# Side-chain replacements in a minibinder against a Fodinibius VapC toxin

A lone histidine stood among the phenylalanines and acidic residues of the binding site on the target, a VapC family toxin of a type II toxin-antitoxin system from Fodinibius. A 69-residue minibinder faced this site with two helices. All structures and binding effects described here came from computation, not measurement.

Target sequence: MSNYVIDASVALKWFIWEEGTEEAHQLLDQLNFFWVPDLFLTEIDAILTKKVRRGELEVSDAFQKRKVFRQLPYKIIPFEEISEFAFHLSTAFPVTFFDATYLAVAVDYEAIFYTADKRLVKGMVDSPFEENIGGLNY

Starting binder: STLTFDEARARHLRHYNEADRFKNEVQAEIRRAAADGDDEELARLLGVLGQVTPFLAGMAESYVERFLN

Predicted structure:
């Protein structure tokens, strides 16, 4: 089995129906755990609060989803462990620094950064780390 | 961080060596594309080399700073 790094947008599809939710659920059924950078929890809270502010989610429902989300089998990799590598990834390849932290964790732990961002996946084609990133298949 | 100095150094070198092997493969493909007269593939591969070369330079600079003073 491959190890996975999951970004916040994919993880949230497990609890909030969006395009790609069915594919994300298939991944969740196969996971024992996944790796994430520190940024992951910050991004989840940012997404949930934004959905409440836009009227897309009730505050009580958002808080309940937050509690369930915090029970998922993630393992956090400290920022200082990967920050310099992520800096070099982001300056050399077409990835934002935030996405580079996820990619850096994936490279460090010989895992696949699984993302819904097809543009990001395409941007890493023909890079040394092409095998460490993949997208939802939909 | 729970990584020891030696573990962090070994991980950094692994990442460098992976990218360096990739660069060497690209250079071999460049030689083949040039020999075949495939100008489109040659241009593509030179672009790929242009991305990985500064990455390797940055990783080497960080290695000196982090592990060699």
């Amino acid at each position: 089995m491959s190890n996975y790094v999951i970004d916040a947008s994919v993880a949230l599809k497990w609890f909030i129906w969006e395009e790609g939710t069915e594919e994300a659920h298939q991944l969740l059924d196969q996971l024992n755990f996944f790796w994430v950078p520190d940024l992951f929890l910050t991004e989840i809270d940012a997404i949930l609060t934004k959905k409440v502010r836009r009227g897309e989610l009730e505050v009580s429902d958002a808080f309940q989803k937050r509690k369930v989300f915090r029970q998922l089998p993630y393992k956090i990799i400290p920022f200082e462990e990967i920050s310099e590598f992520a800096f070099h990834l982001s300056t050399a390849f077409p990835v934002t620094f935030f996405d580079a932290t996820y990619l850096a964790v994936a490279v460090d732990y010989e895992a696949i950064f699984y993302t819904a961002d097809k543009r990001l996946v395409k941007g890493m084609v023909d890079s040394p780390f092409e095998e460490n990133i993949g997208g939802l298949n939909y | 961080s729970t990584l020891t100095f030696d573990e962090a150094r070994a991980r950094h070198l692994r990442h460098y060596n992976e990218a360096d092997r990739f660069k060497n493969e690209v250079q071999a493909e460049i030689r083949r594309a040039a020999a075949d007269g495939d100008d489109e593939e040659l241009a593509r591969l030179l672009g790929v080399l242009g991305q990985v070369t500064p990455f390797l330079a940055g990783m080497a600079e960080s290695y000196v700073e982090r592990f060699l003073n």

Each step altered the best design so far, called the reference, and was compared with it.

## 1. Methionine in place of Phe55

The predicted effect on binding of methionine in place of the binder's Phe55 was detrimental. From the second helix, the ring had nestled among the target's Phe85, His88, Leu89, Ala92, Phe93 and Phe129. The variant could not be placed reliably on the target. Methionine is hydrophobic but slender and flexible, and probably filled this aromatic pocket less well.

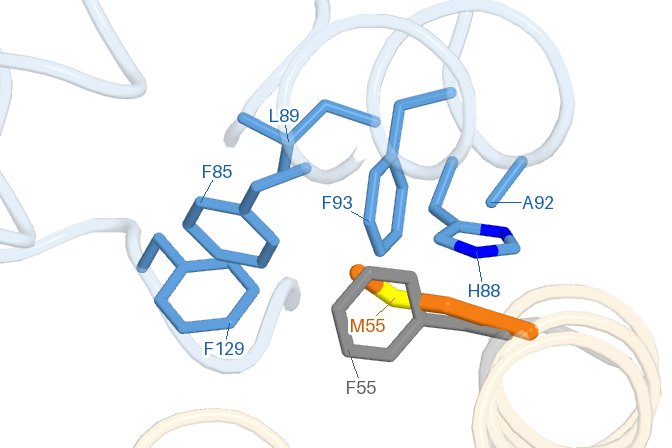
Methionine (new side chain, orange) in place of Phe55 (old side chain, gray), with target Phe85, His88, Leu89, Ala92, Phe93 and Phe129 in blue. Only one of the repeated predictions is pictured each time, with dashes for its possible hydrogen bonds; the discussion ignores those that don't recur across predictions.

## 2. Alanine in place of Phe22

With alanine in place of the binder's Phe22, computed affinity decreased. This first-helix ring had lain against the target loop of Asp126, Ser127 and Pro128. No dependable binding mode emerged, plausibly because a methyl group could not cover the loop as the ring had.

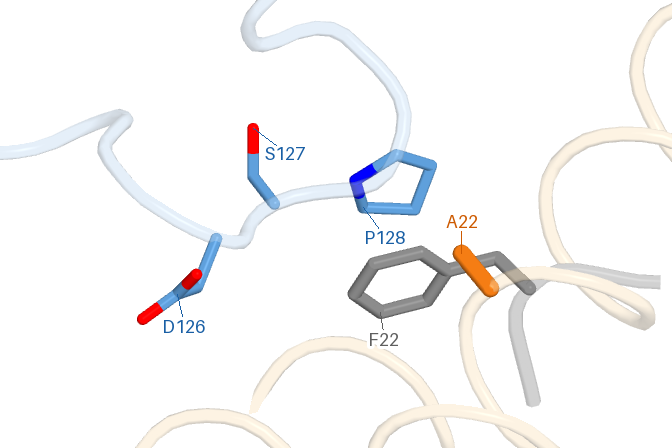
Alanine in place of Phe22, beside target Asp126, Ser127 and Pro128.

## 3. Replacements at Phe22, Phe55 and Arg66

This step looked at methionine in place of the binder's Phe22, with valine in place of both Phe55 and Arg66, and the prediction was greatly reduced binding. Both rings were removed along with Arg66's salt bridge to target Glu84, leaving the complex uncertain. The earlier single replacements suggested that the rings mattered, but the loss could not be apportioned.

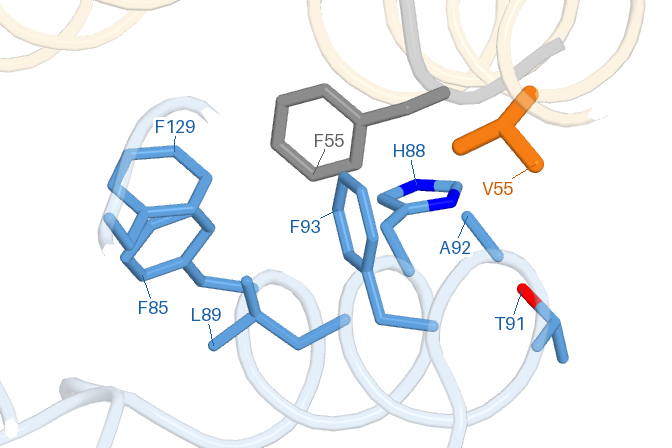
Valine in place of Phe55, laid onto the reference pose among target residues including Phe85, Phe93 and Phe129.

## 4. Isoleucine in place of Val48

Modelled affinity with isoleucine in place of the binder's Val48 was essentially unchanged. Either side chain rested against target Asp126 from the second helix, so the extra carbon apparently added little. Valine stayed.

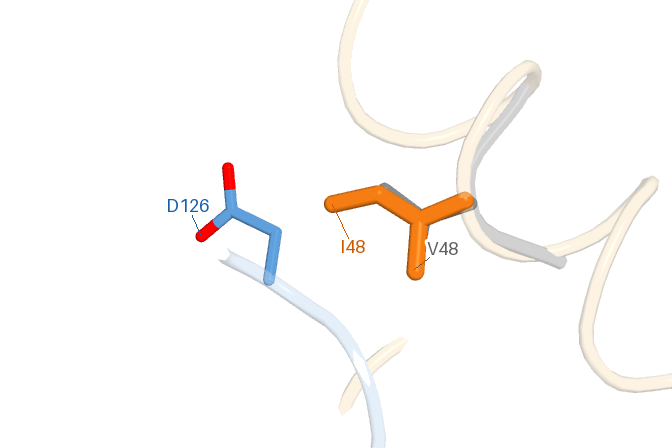
Isoleucine in place of Val48, beside target Asp126.

## 5. Replacements at Arg11, Gln51 and Ser62

Tyrosine in place of Arg11, leucine in place of Gln51 and lysine in place of Ser62 were predicted to make the binder far inferior to the reference. Arg11 had formed salt bridges with target Glu81 and Asp108, Gln51 had touched target Phe93, and Ser62 had hydrogen-bonded to target Glu84 and His88. The variant found no convincing position. Losing those polar bonds was a possible cause, though no replacement was tested alone.

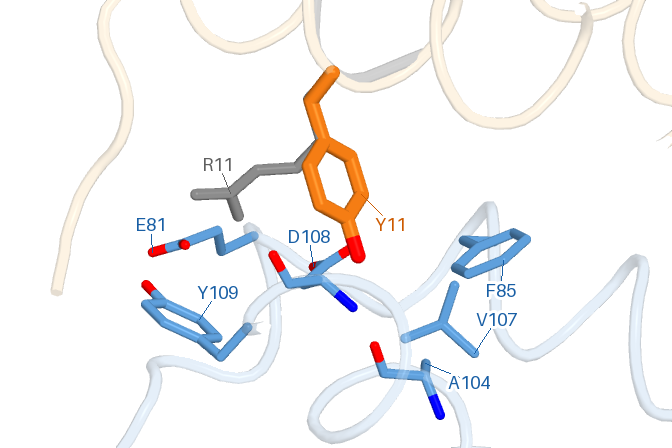
Tyrosine in place of Arg11, laid onto the reference pose near target Glu81, Phe85 and Asp108.

## 6. Phenylalanine in place of Val52

The computed effect of phenylalanine in place of the binder's Val52 was strongly detrimental. Valine had sat against target Pro128 from the second helix, whereas the variant had no reliable fit. The ring was probably too large for that space.

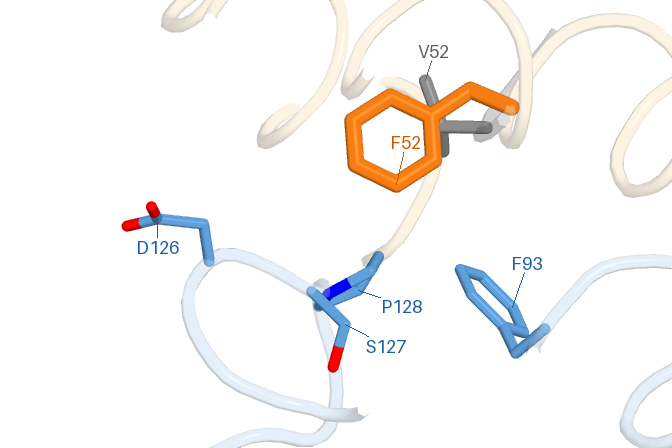
Phenylalanine in place of Val52, with target Phe93, Asp126, Ser127 and Pro128.

## 7. Arginine in place of Phe55

With arginine in place of the binder's Phe55, expected affinity decreased sharply. The ring that had filled the target's aromatic pocket was gone, and no trustworthy complex was obtained. The cost of burying a charge among mostly nonpolar residues may explain why arginine fared worse than methionine.

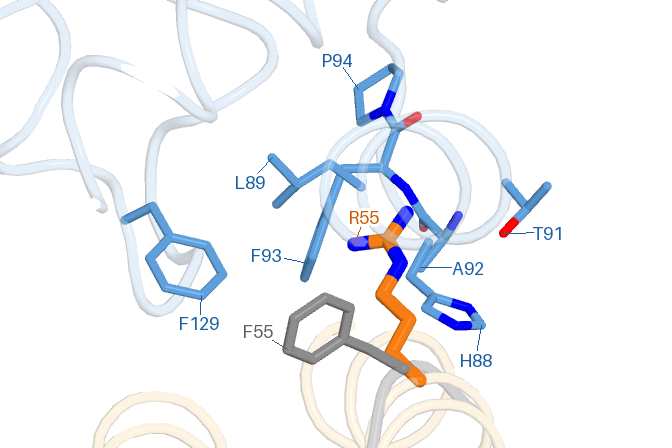
Arginine in place of Phe55, laid onto the reference pose near target His88, Leu89, Phe93 and Phe129.

## 8. Tyrosine in place of Val48

Tyrosine in place of the binder's Val48 came next, and the prediction was much weaker binding. Valine had touched target Asp126, but this variant's placement was unclear. Since isoleucine had been tolerated, the position seemed to have room for a branched aliphatic side chain but not a bulky ring.

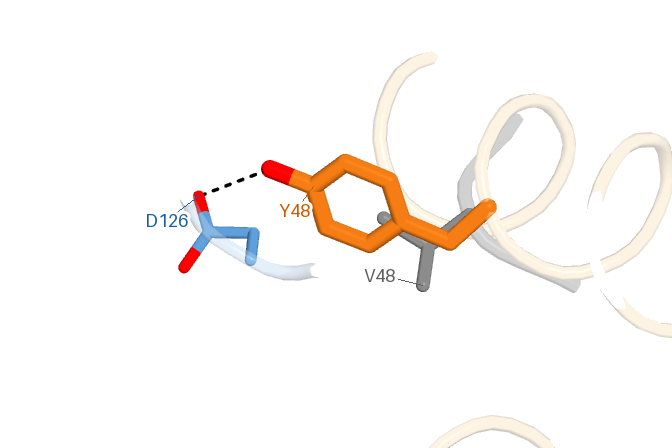
Tyrosine in place of Val48, beside target Asp126.

## 9. Isoleucine in place of Glu18

Predicted affinity with isoleucine in place of the binder's Glu18 was greatly improved. The first-helix glutamate had only grazed target Val107 and Phe129, while isoleucine settled against Phe129. Exchanging a charge for a hydrocarbon likely suited this nonpolar patch.

Elsewhere, binder Arg14 gained a hydrogen bond to the backbone of target Val107. Binder His15 lost its packing against target Val107 and Asp108, and binder Ser62 lost its hydrogen bond to target His88. The Ile18 design became the reference.

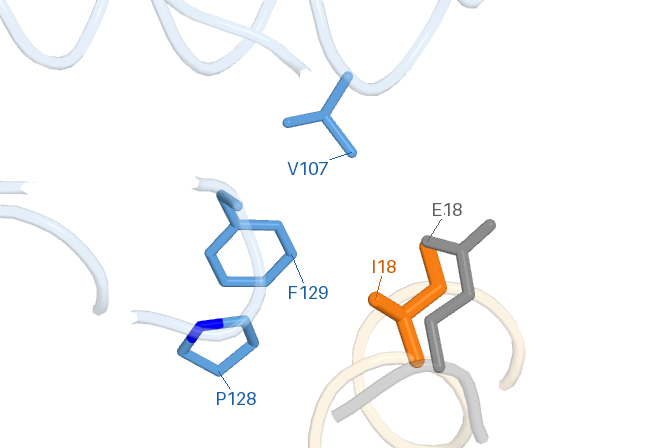
Isoleucine in place of Glu18, with target Val107, Pro128 and Phe129.

## 10. Replacements at Arg14, Ala19 and Met59

Serine in place of Arg14, methionine in place of Ala19 and tryptophan in place of Met59 were expected to leave the binder far inferior to the reference. Arg14 had bonded to the target's Val107 backbone and paired with its Glu110, while Ala19 and Met59 had touched target Pro128 and His88, respectively. The variant's contacts could not be established. The missing salt bridge, crowding by the larger side chains, or both might have been responsible.

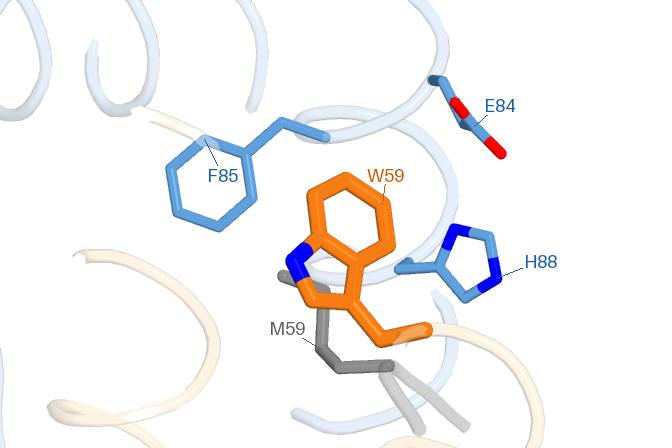
Tryptophan in place of Met59, with target Glu84, Phe85 and His88.

## 11. Replacements at Arg14, Phe22 and Phe55

The modelled effect of lysine in place of the binder's Arg14, tyrosine in place of Phe22 and leucine in place of Phe55 was severely detrimental. Lysine kept the salt bridge to target Glu110 but lost the backbone bond to Val107. Tyrosine still covered the target loop and added hydrogen bonds to its backbone at Asp126 and Ser127. Leucine reached target His88, Ala92 and Phe93, but no longer Phe85, Leu89 or Phe129. An underfilled pocket was a plausible explanation, although leucine was never tried alone.

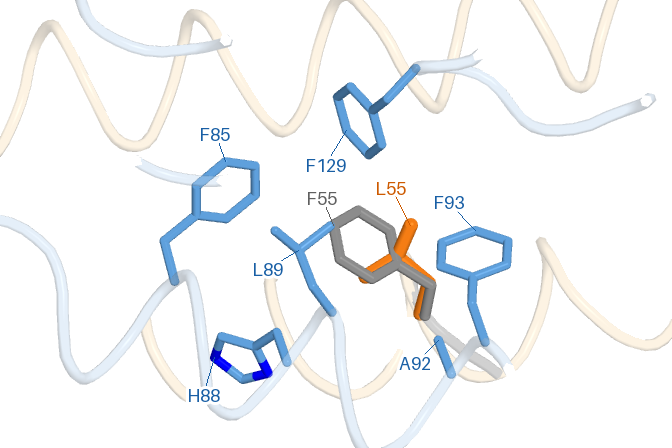
Leucine in place of Phe55, with target Phe85, His88, Leu89, Ala92, Phe93 and Phe129.

## 12. Lysine in place of Leu3

With lysine in place of the binder's Leu3, predicted affinity decreased. Leucine, in the N-terminal loop, had leaned on target Glu81. Despite its complementary charge, lysine made no lasting contact, and binder Arg11 lost its salt bridge to Glu81. Leucine may have helped hold that pair together.

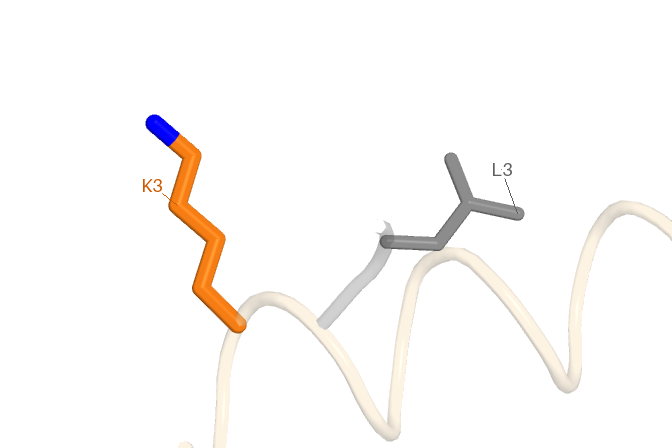
Lysine in place of Leu3, with the old binder laid onto the new pose and no target residue near enough to draw.

## 13. Replacements at Ala19, Phe55 and Ser62

This step examined valine in place of the binder's Ala19, alanine in place of Phe55 and asparagine in place of Ser62, and the prediction was a large loss of binding. Ala19 had touched target Pro128, Phe55 had filled the pocket, and Ser62 had hydrogen-bonded to target Glu84. No credible arrangement emerged. Emptying the pocket probably contributed, but its share could not be separated.

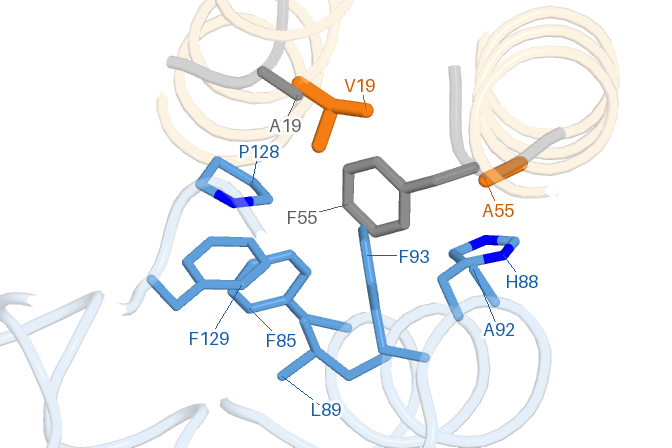
Alanine in place of Phe55 and valine in place of Ala19, near target Phe85, Phe93, Pro128 and Phe129.

## 14. Replacements at Thr2, Arg32 and Pro54

Computed affinity with isoleucine in place of the binder's Thr2, glutamine in place of Arg32 and phenylalanine in place of Pro54 was improved. Positions 2, in the loop, and 32, in the first helix, had no persistent target contact before or after. Unlike proline, Phe54 lay against target Thr91 and Ala92, and binder Ser62 now touched and hydrogen-bonded to target His88. The added packing and the removal of a proline from the second helix may both have helped, though no variant isolated this replacement. All three entered the reference.

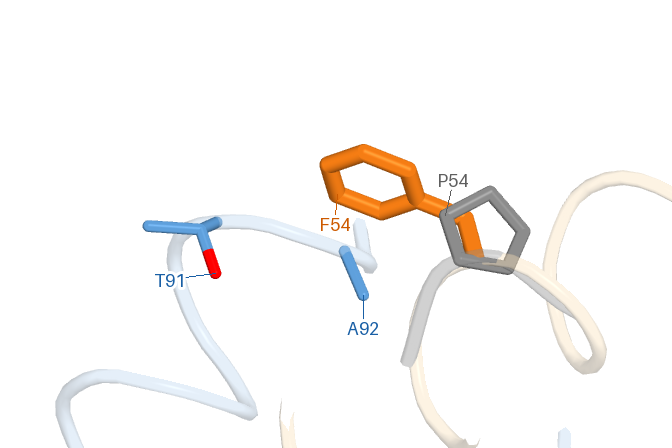
Phenylalanine in place of Pro54, beside target Thr91 and Ala92.

## 15. Replacements at Ile18, Val52 and Phe55

Leucine in place of Ile18, isoleucine in place of Val52 and valine in place of Phe55 made the binder far inferior to the reference in predicted binding. The original residues had met the target's Phe129, Pro128 and aromatic pocket, respectively, and the variant could not be positioned with any certainty. Every design lacking Phe55 had fared poorly, making its loss the leading suspect without clearing the other two.

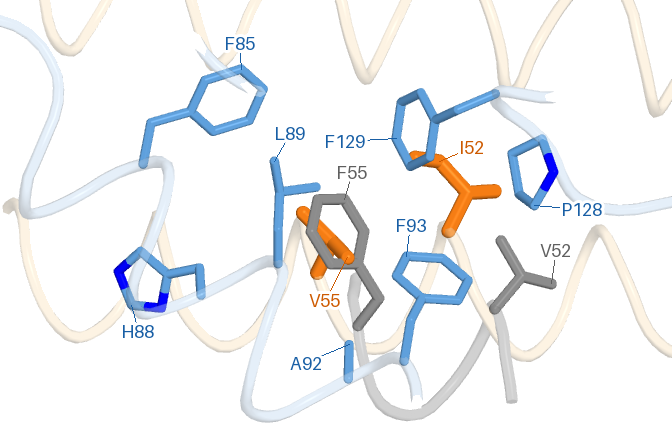
Valine in place of Phe55 and isoleucine in place of Val52, near target Phe85, Phe93, Pro128 and Phe129.

## 16. Arginine in place of His15

The predicted effect of arginine in place of the binder's His15 was strongly favorable. The first-helix histidine had touched target Phe85 and hydrogen-bonded to Asp108. Arginine kept the Phe85 contact, formed a salt bridge with Asp108 and hydrogen-bonded to the backbone of target Glu81. Its reach and charge apparently suited this acidic patch.

In the binder's second helix, Gly58 gained a backbone hydrogen bond to target His88, and Met59 gained contact with Phe85. Binder Ser62 shifted its packing from His88 to target Glu84, while binder Arg66 stopped packing there but kept its salt bridge. Arg15 was carried forward.

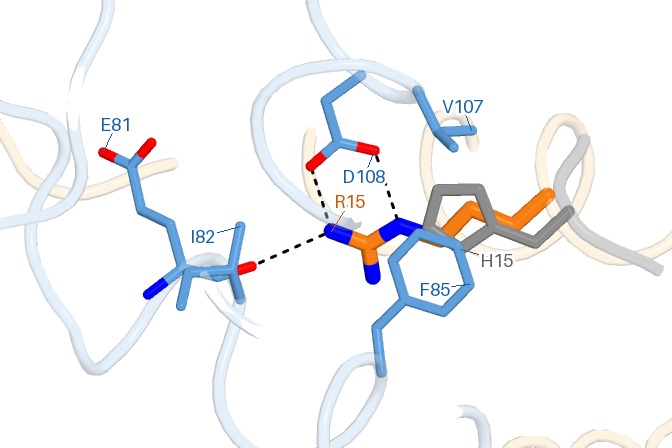
Arginine in place of His15, with target Glu81, Ile82, Phe85, Val107 and Asp108.

## What the predictions favored

The best design overall came from step 16. It carried Ile2, Arg15, Ile18, Gln32 and Phe54, and was predicted to bind far better than the starting binder.

Final binder: SILTFDEARARHLRRYNIADRFKNEVQAEIRQAAADGDDEELARLLGVLGQVTFFLAGMAESYVERFLN

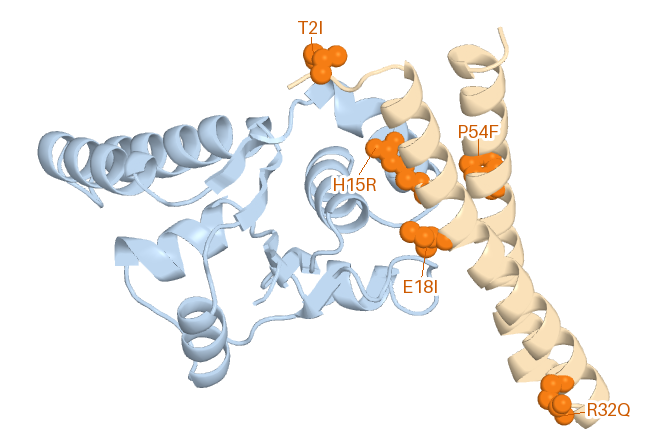
The final complex, with the target pale blue, the binder pale orange and side chains that differ from the start as orange spheres.

The predictions favored a closely fitted hydrophobic center, with binder Phe55 in the target's aromatic pocket, Phe22 over its Asp126 to Pro128 loop, and Ile18 against its Phe129. Compact side chains suited binder positions 48 (valine or isoleucine) and 52 (valine), and Phe54 possibly helped by extending the packing.

Along the target's acidic edge, they favored arginine at binder position 15 and leucine over lysine at position 3. Binder Arg11, Arg14, Arg44 and Arg66 supplied further salt bridges, and Ser62 hydrogen bonds, though none was tested alone. The changes to avoid were trading Phe55 for a nonaromatic or charged residue, cutting Phe22 back to alanine, putting bulky rings at 48 or 52, and leaving glutamate at 18.